# Designing a minibinder for a Nitrospirales response regulator

The target is a response regulator from Nitrospirales, possibly a single domain of it.

Target sequence: MSIRPPQNIYILLVDDDPAVRRSTRLILEHEGYNCREADGGVEALTLLDEGLSVDVIVTDLHMPIINGLNFLKALSYRVHGQGIRIILMSGNLNKDIERQLLEWGAFAILEKPLDYPKFLMALSLALEDPQLNS

Starting binder: MRVYFSIQMFRHMSSFFPGKEGEAFMRLVRRIRDLIRVEILKDGSLLVRDVETGEEYIIPKSSVREIVRKLRDVLESIARRYRQ

The predicted pose of the binder on its target:
């Protein structure tokens, strides 16, 4: 039996805007995801260092205090080899920036502004396992 | 909404194909990934755009397995144009 049935997917949601973070969490939980929150990059890294176990990290890159690329590198270092996927949300992309983010460990990048039905479809593409309940 | 997939995301998608078909899918992706743009539409469909010709392909919302299979067909169509 799988340790994590499909409806028990755990998400670390990282966003420094509490209204956006709350709205996003409600939508994810309505769809059956389990969410933990971080109010910024420092809290996110602290939670991971303390042993938080999640399947995916969904994070905005433009947060106070932590440079977004350095934050992605720090996340990637902590989740390397654990099968945890990093999904970024960003509104200021060009080809050079998108390539760098994907090279530094982003599993996917979603261009803001987000539309929640489109966001949920993107998560399905990123997270659904082709194996029958193995 | 425009989306950008890593090679590892495409490799995840390749796991929906048996055996050698997944490897063939990854070879296709590596050849043409810079020639396409992907958007998710408001109804959940995927729009794939050939950036050189401007041609657009719509993959209707369905199971992830069906979406990935149709994505392979679209990418194959795009790749064949550049061989001819």
């Amino acid at each position: 039996m799988s340790i994590r049935p499909p409806q028990n997917i755990y998400i670390l949601l990282v966003d420094d805007d509490p209204a956006v973070r709350r709205s996003t969490r409600l939508i994810l939980e309505h769809e059956g995801y389990n969410c933990r929150e971080a109010d910024g990059g420092v809290e996110a890294l602290t939670l991971l260092d303390e042993g938080l176990s999640v399947d995916v990290i969904v994070t905005d890159l433009h947060m106070p205090i932590i440079n977004g690329l350095n934050f992605l590198k720090a996340l990637s270092y902590r989740v390397h080899g654990q099968g945890i996927r990093i999904i970024l949300m960003s509104g200021n992309l060009n080809k050079d920036i998108e390539r760098q983010l994907l090279e530094w460990g982003a599993f996917a990048i979603l261009e803001k502004p987000l539309d929640y039905p489109k966001f949920l479809m993107a998560l399905s593409l990123a997270l659904e396992d082709p194996q029958l309940n193995s | 909404m425009r989306v950008y997939f890593s090679i590892q995301m495409f490799r995840h998608m390749s796991s929906f194909f048996p055996g050698k078909e997944g490897e063939a899918f990854m070879r296709l992706v590596r050849r043409i990934r810079d020639l396409i743009r992907v958007e998710i539409l408001k109804d959940g469909s995927l729009l794939v755009r050939d950036v050189e010709t401007g041609e657009e392909y719509i993959i209707p919302k369905s199971s992830v397995r069906e979406i990935v299979r149709k994505l392979r067909d679209v990418l194959e169509s795009i790749a064949r144009r550049y061989r001819q």

All structures and binding changes described here come from computer predictions, with none measured experimentally.

## Arginine 65 to tryptophan

What does an aromatic ring do in the binder's third helix? It is expected to hurt badly. Arg65 hydrogen-bonds to the backbone of target Pro130, whereas tryptophan rests against Pro130 and target Met1 without that bond. Binder Ser6 and Gln8 also stop packing against target Phe107, suggesting a wider disturbance.

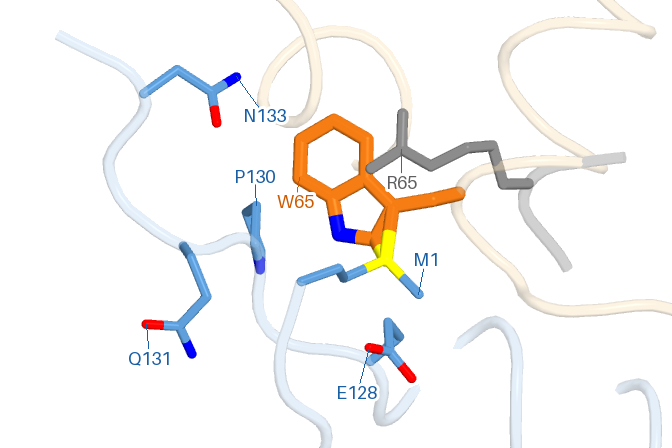
Arginine 65 to tryptophan near target Met1 and Pro130, with the old side chain gray, the new one orange and target residues blue. Here and below, any dashes link polar atoms that lie close in one sampled model; the discussion ignores those that don't recur across predictions.

## Phenylalanine 5 to histidine, aspartate 34 to serine, leucine 46 to valine

How does this trio fare? The prediction is much worse, with no reliable placement of the binder. In the parent, Phe5 grazes target Leu102, Phe107, Ala108 and Leu125, Leu46 meets target Leu125, and Asp34 has no consistent partner. Reduced hydrophobic packing is a possible cause.

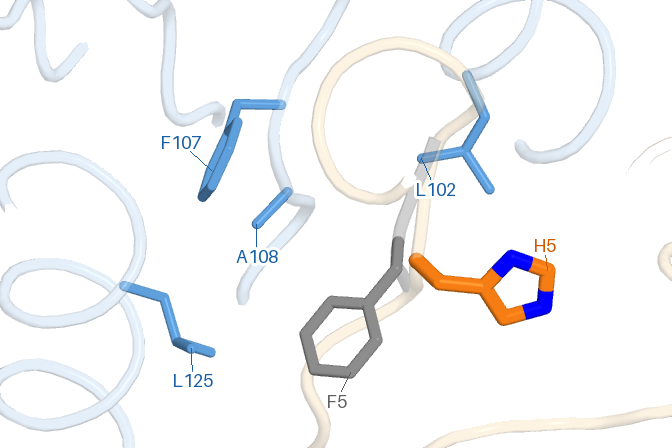
Phenylalanine 5 to histidine, with target Leu102, Phe107, Ala108 and Leu125.

## Arginine 2 to tryptophan, phenylalanine 16 to leucine, valine 64 to isoleucine

What follows from changing three separate contact sites? The mutations are expected to hurt greatly, and the binding arrangement becomes uncertain. The parent's Arg2 pairs backbones with target Glu111, Phe16 touches target Pro130, and Val64 sits against target Ser124, Leu125 and Glu128. Their effects cannot be separated.

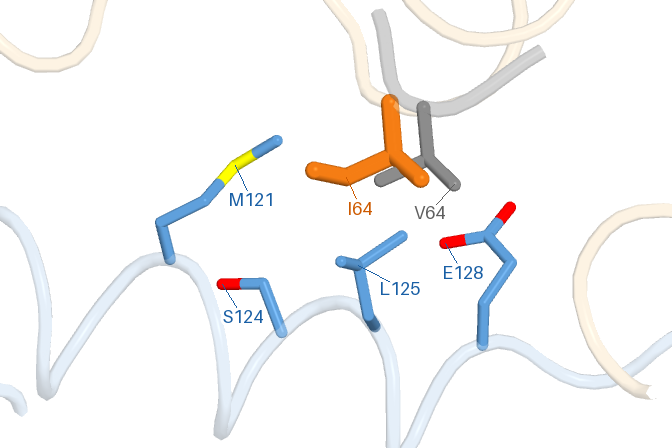
Valine 64 to isoleucine beside target Ser124, Leu125 and Glu128.

## Methionine 9 to threonine, histidine 12 to isoleucine, isoleucine 40 to aspartate

Can these positions exchange polar and nonpolar character? Doing so is expected to hurt severely, leaving no dependable complex. Met9 and His12 originally cover target Phe107 and Ala126, while Ile40 lies against target Lys118, Met121 and Ala122. Burying aspartate there could be costly, though all three mutations may contribute.

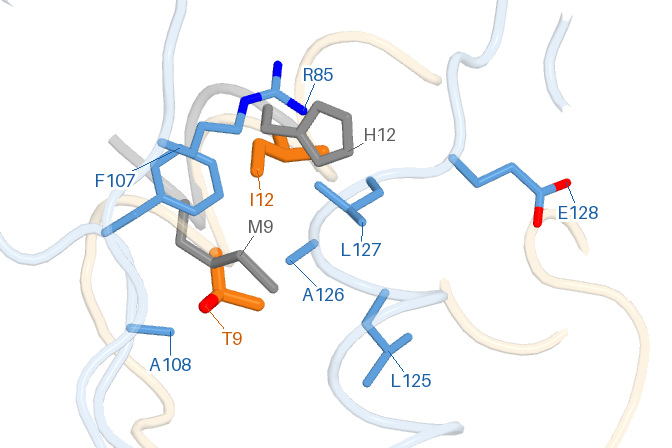
Histidine 12 to isoleucine and methionine 9 to threonine, overlaid on the parent's pose near target Phe107, Leu125 and Ala126.

## Histidine 12 to phenylalanine

Can one ring replace another? This swap alone is expected to hurt badly, and no clear binding position emerges. Besides packing, His12 hydrogen-bonds to the backbone of target Leu125 and Glu128. Phenylalanine lacks the ring nitrogens for such bonds, which probably explains the loss.

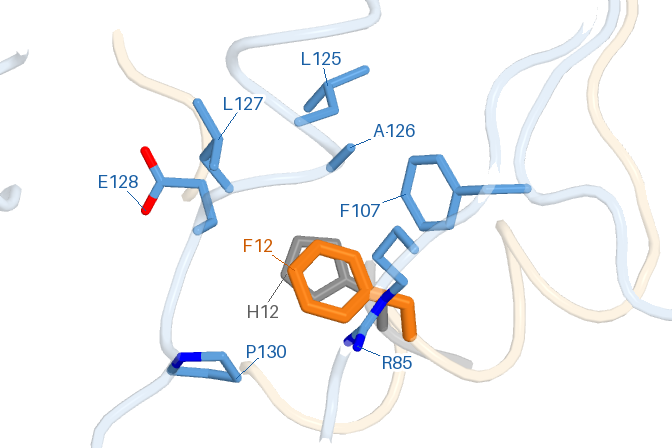
Histidine 12 to phenylalanine among target Phe107, Leu125 and Glu128.

## Phenylalanine 5 to isoleucine

How much does a lightly contacting residue matter? Replacing it is expected to hurt heavily, with the binder's placement unresolved. Phe5's faint target contacts do not explain this. Its ring may support the binder's fold or position the first strand.

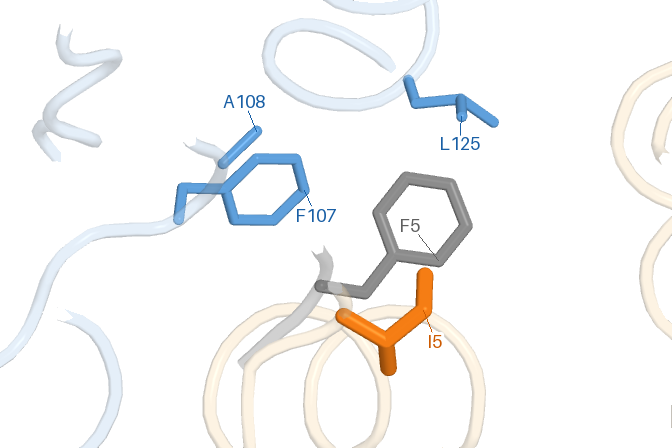
Phenylalanine 5 to isoleucine near target Phe107, Ala108 and Leu125.

## Tyrosine 4 to lysine, valine 51 to leucine, isoleucine 67 to valine

What does a new charge do alongside two conservative swaps? Predicted binding falls sharply, and no trustworthy arrangement appears. The parent's Tyr4 lies against target Leu93, Glu98 and Ile109, a partly hydrophobic patch that may suit lysine poorly. Ile67 contacts target Met121 and Leu125, while Val51 has no regular partner.

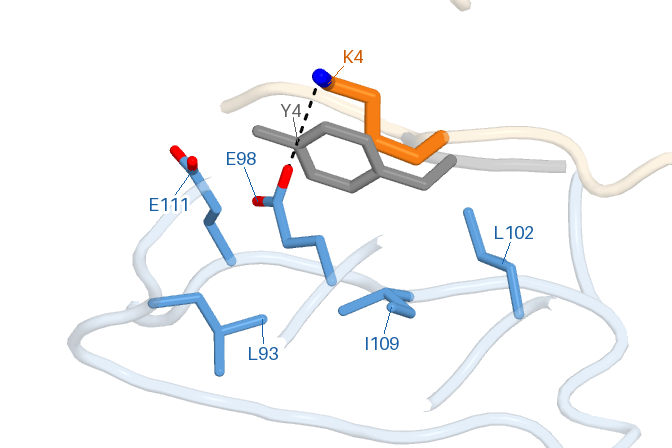
Tyrosine 4 to lysine, with target Leu93, Glu98 and Ile109.

## Methionine 9 to phenylalanine

What if a flexible chain becomes a rigid ring? Little change is expected, so the parent stays. Met9 reaches target Phe107, Leu125 and Ala126, while phenylalanine keeps only Phe107. New contacts, including binder Phe5 against that same residue, may compensate.

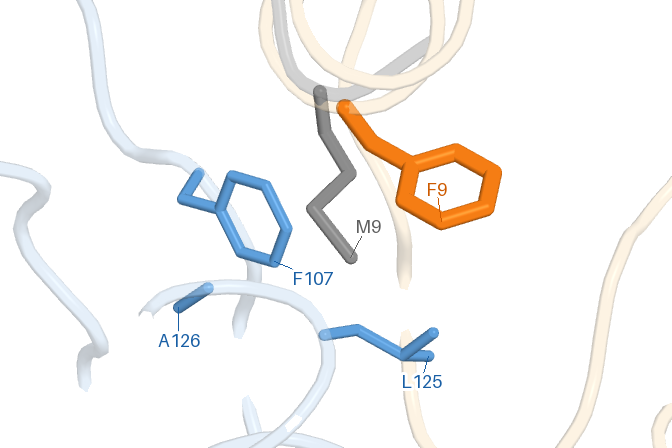
Methionine 9 to phenylalanine beside target Phe107, Leu125 and Ala126.

## Arginine 2 to isoleucine, glutamine 8 to aspartate, histidine 12 to phenylalanine

How does Phe12 behave in company? The variant is expected to hurt greatly and has no credible docked position. In the parent, Arg2 contacts target Glu111 and Gln8 contacts target Phe107. Replacing His12 with phenylalanine was damaging alone, so this says little about the other mutations.

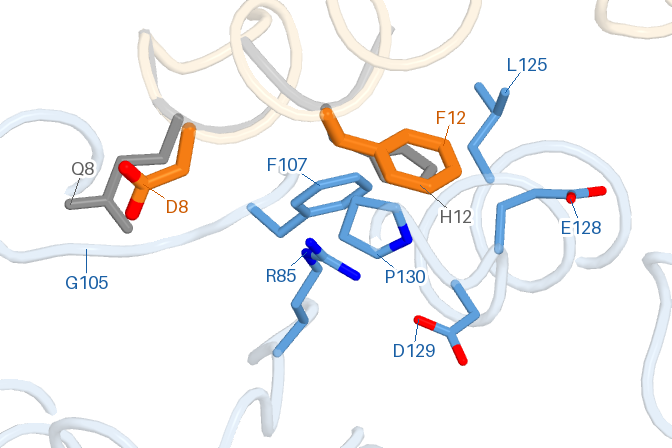
Histidine 12 to phenylalanine and glutamine 8 to aspartate around target Arg85, Phe107 and Glu128.

## Serine 15 to alanine, isoleucine 40 to leucine, isoleucine 67 to glutamate

What do these mutations do together? They are expected to hurt. Ala15 sits more firmly against target Pro130 than serine did, and Leu40 retains target Met121 and Ala122. Glu67, however, loses target Met121 and only brushes target Leu125. A charge beside those hydrophobic residues is a plausible, unisolated cause.

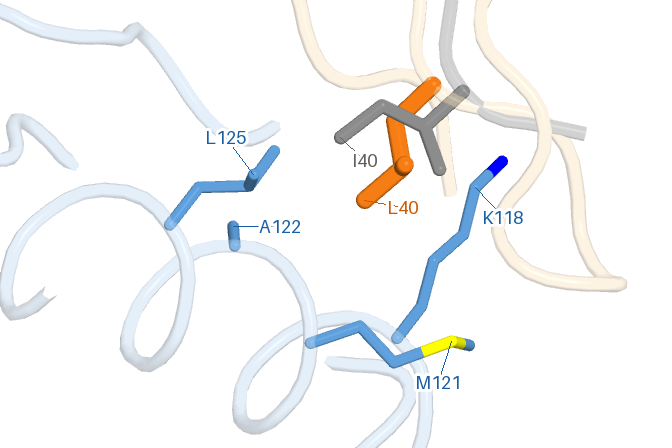
Isoleucine 40 to leucine near target Lys118, Met121 and Ala122, with the parent overlaid on the new pose.

## Isoleucine 67 to valine

Does one methyl group count here? Removing it is expected to make no real difference, and the parent is retained. Valine keeps target Met121 but gives up target Leu125. This tolerance suggests that the earlier loss with Val67 involved Lys4 or Leu51.

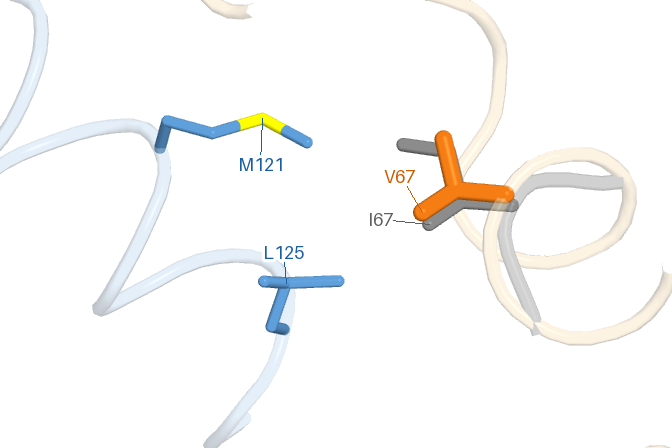
Isoleucine 67 to valine, with target Met121 and Leu125.

## Serine 15 to isoleucine, valine 64 to asparagine, isoleucine 67 to phenylalanine

How do these helix mutations combine? They are expected to hurt severely, and the complex cannot be modelled reliably. Ser15 only skims target Pro130 in the parent, but Val64 and Ile67 both rest on target Leu125. A polar amide and a bulky ring may fit that surface poorly.

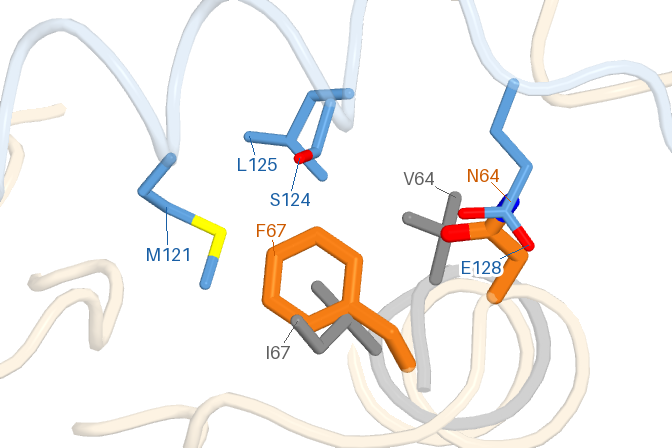
Valine 64 to asparagine and isoleucine 67 to phenylalanine, overlaid on the parent's pose near target Met121 and Leu125.

## Tyrosine 4 to valine, serine 15 to tyrosine, phenylalanine 16 to tryptophan

What if a strand residue shrinks while two helix residues grow? The combination is expected to help, and this variant becomes the parent. Val4, well suited to a strand, keeps the backbone bond to target Ile109 and trades target Leu93 for Leu102. Tyr15 settles against target Pro130, and Trp16 adds target Glu128 to its Pro130 contact. Aromatic faces often pack well against proline.

Binder Arg2 also gains a salt bridge to target Glu98, and binder Arg37 no longer lies near the similarly charged target Lys95. No single mutation can claim the gain.

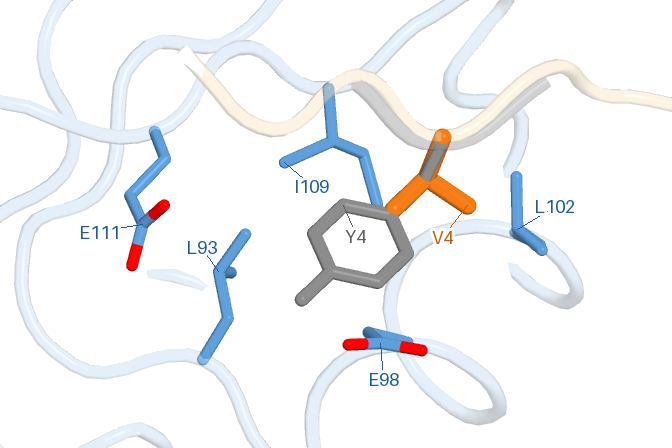
Tyrosine 4 to valine beside target Glu98, Leu102 and Ile109.

## Glycine 44 to leucine

What does adding a side chain to the third strand do? It is expected to help, and Leu44 is carried forward. Glycine hardly reaches target Met121, whereas leucine lies against target Pro117 and Lys118. The benefit probably comes from covering the proline ring and lysine's hydrocarbon stem, even though binder Lys61 loses contact with Met121.

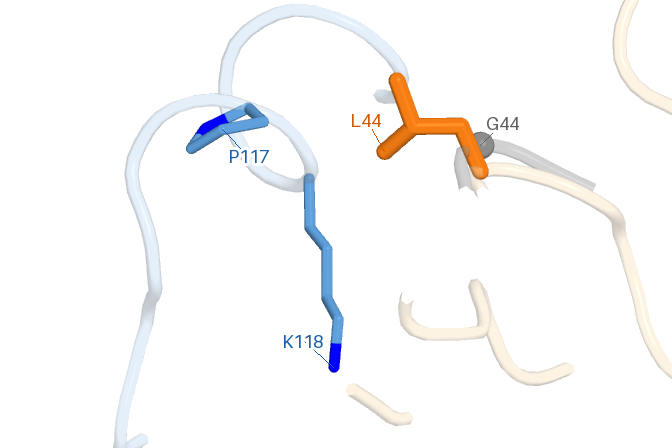
Glycine 44 to leucine, with target Pro117 and Lys118.

## Arginine 2 to alanine, tryptophan 16 to phenylalanine, valine 64 to serine

What happens with three smaller side chains? They are expected to hurt substantially. Ala2 keeps its backbone pairing with target Glu111 but loses the salt bridge to target Glu98, which binder Arg37 takes up. Ser64 hydrogen-bonds to target Glu128 yet leaves target Ser124 and Leu125. Phe16 keeps tryptophan's partners, so positions 2 and 64 are the likelier causes.

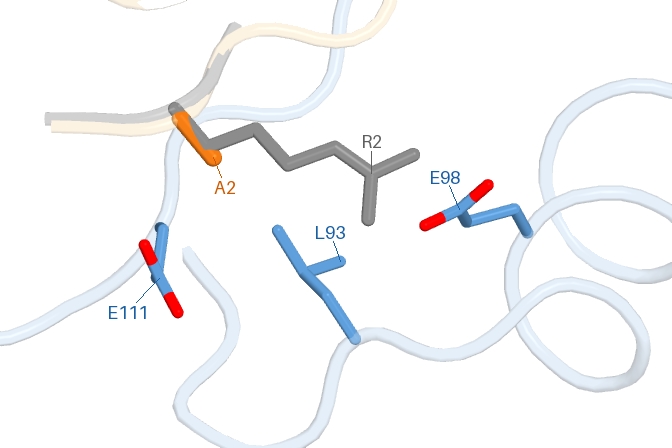
Arginine 2 to alanine near target Glu98 and Glu111.

## Methionine 9 to phenylalanine, revisited

Does this mutation act the same in the current parent? Here it is expected to hurt. Phenylalanine again keeps target Phe107 while losing Leu125 and Ala126. Binder Val4 also stops packing against target Glu98, Leu102 and Ile109, suggesting that the ring displaces the first strand. A mutation's effect can depend on the surrounding sequence.

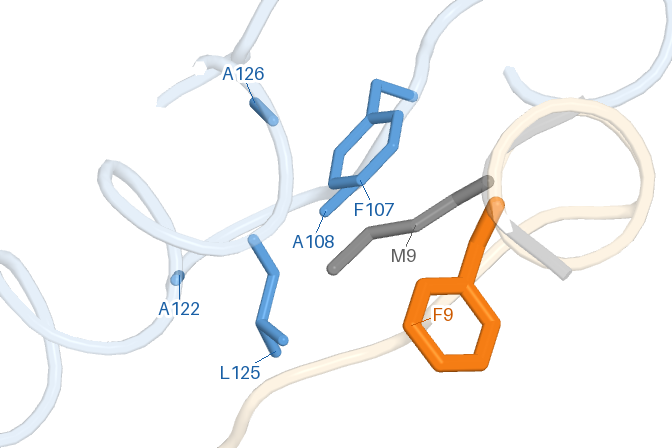
Methionine 9 to phenylalanine among target Phe107, Leu125 and Ala126.

## Methionine 1 to glutamate, valine 4 to glycine, tryptophan 16 to phenylalanine

How does the binder respond to this set? It is expected to hurt badly. Glu1 forms a backbone bond with target Lys118 but loses methionine's packing against target Leu110, Leu114 and Lys118. Gly4 preserves the backbone bond to target Ile109 and none of valine's packing. Phe16 again keeps its partners. Backbone pairing probably needs side-chain support.

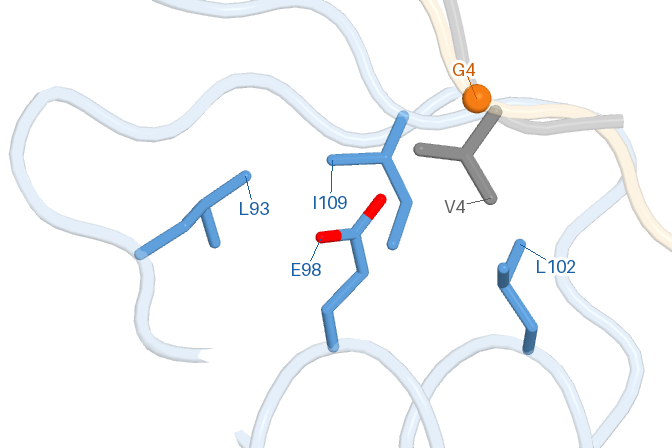
Valine 4 to glycine, with target Glu98, Leu102 and Ile109.

## What this target wants

The best design carries Val4, Tyr15, Trp16 and Leu44, and is predicted to bind far better than the starting binder.

Final binder: MRVVFSIQMFRHMSYWFPGKEGEAFMRLVRRIRDLIRVEILKDLSLLVRDVETGEEYIIPKSSVREIVRKLRDVLESIARRYRQ

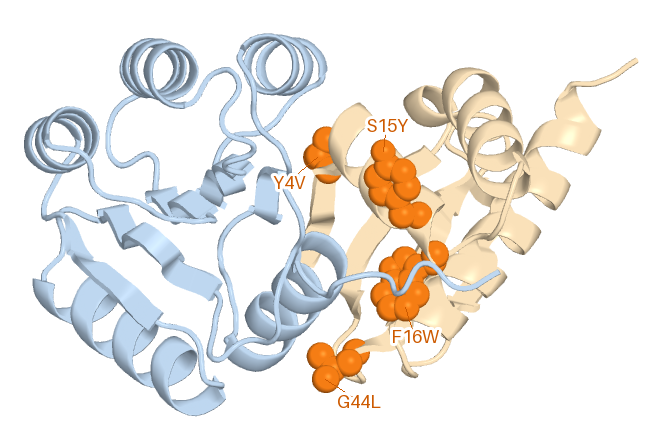
The whole final complex, with the target pale blue, the binder pale orange and side chains that differ from the start as orange spheres.

The predictions favor a binder whose residues 2, 4 and 6 pair backbones with target Glu111, Ile109 and Phe107. Hydrophobic Met1, Val3 and Val4 back up that pairing, and Arg2 offers a positive charge to target Glu98. Phe5 is worth keeping despite its light contact.

In the binder's first helix, they favor flexible Met9 and a hydrogen-bonding His12, which finally bonds to target Arg85 and the backbone of Ala126 and Glu128. Aromatics at 15 and 16 suit target Pro130, although they arrived together with Val4.

Along the target helix from Pro117 to Leu125, the preference is for aliphatic side chains at binder positions 40, 44, 64 and 67, with Leu44 the one gain shown in isolation.

Single mutations argue against Ile5, Phe12, Trp65 and, in the improved binder, Phe9. Combined mutations warn, less firmly, against stripping side chains from the first strand or putting polar and charged groups at 40, 64 and 67.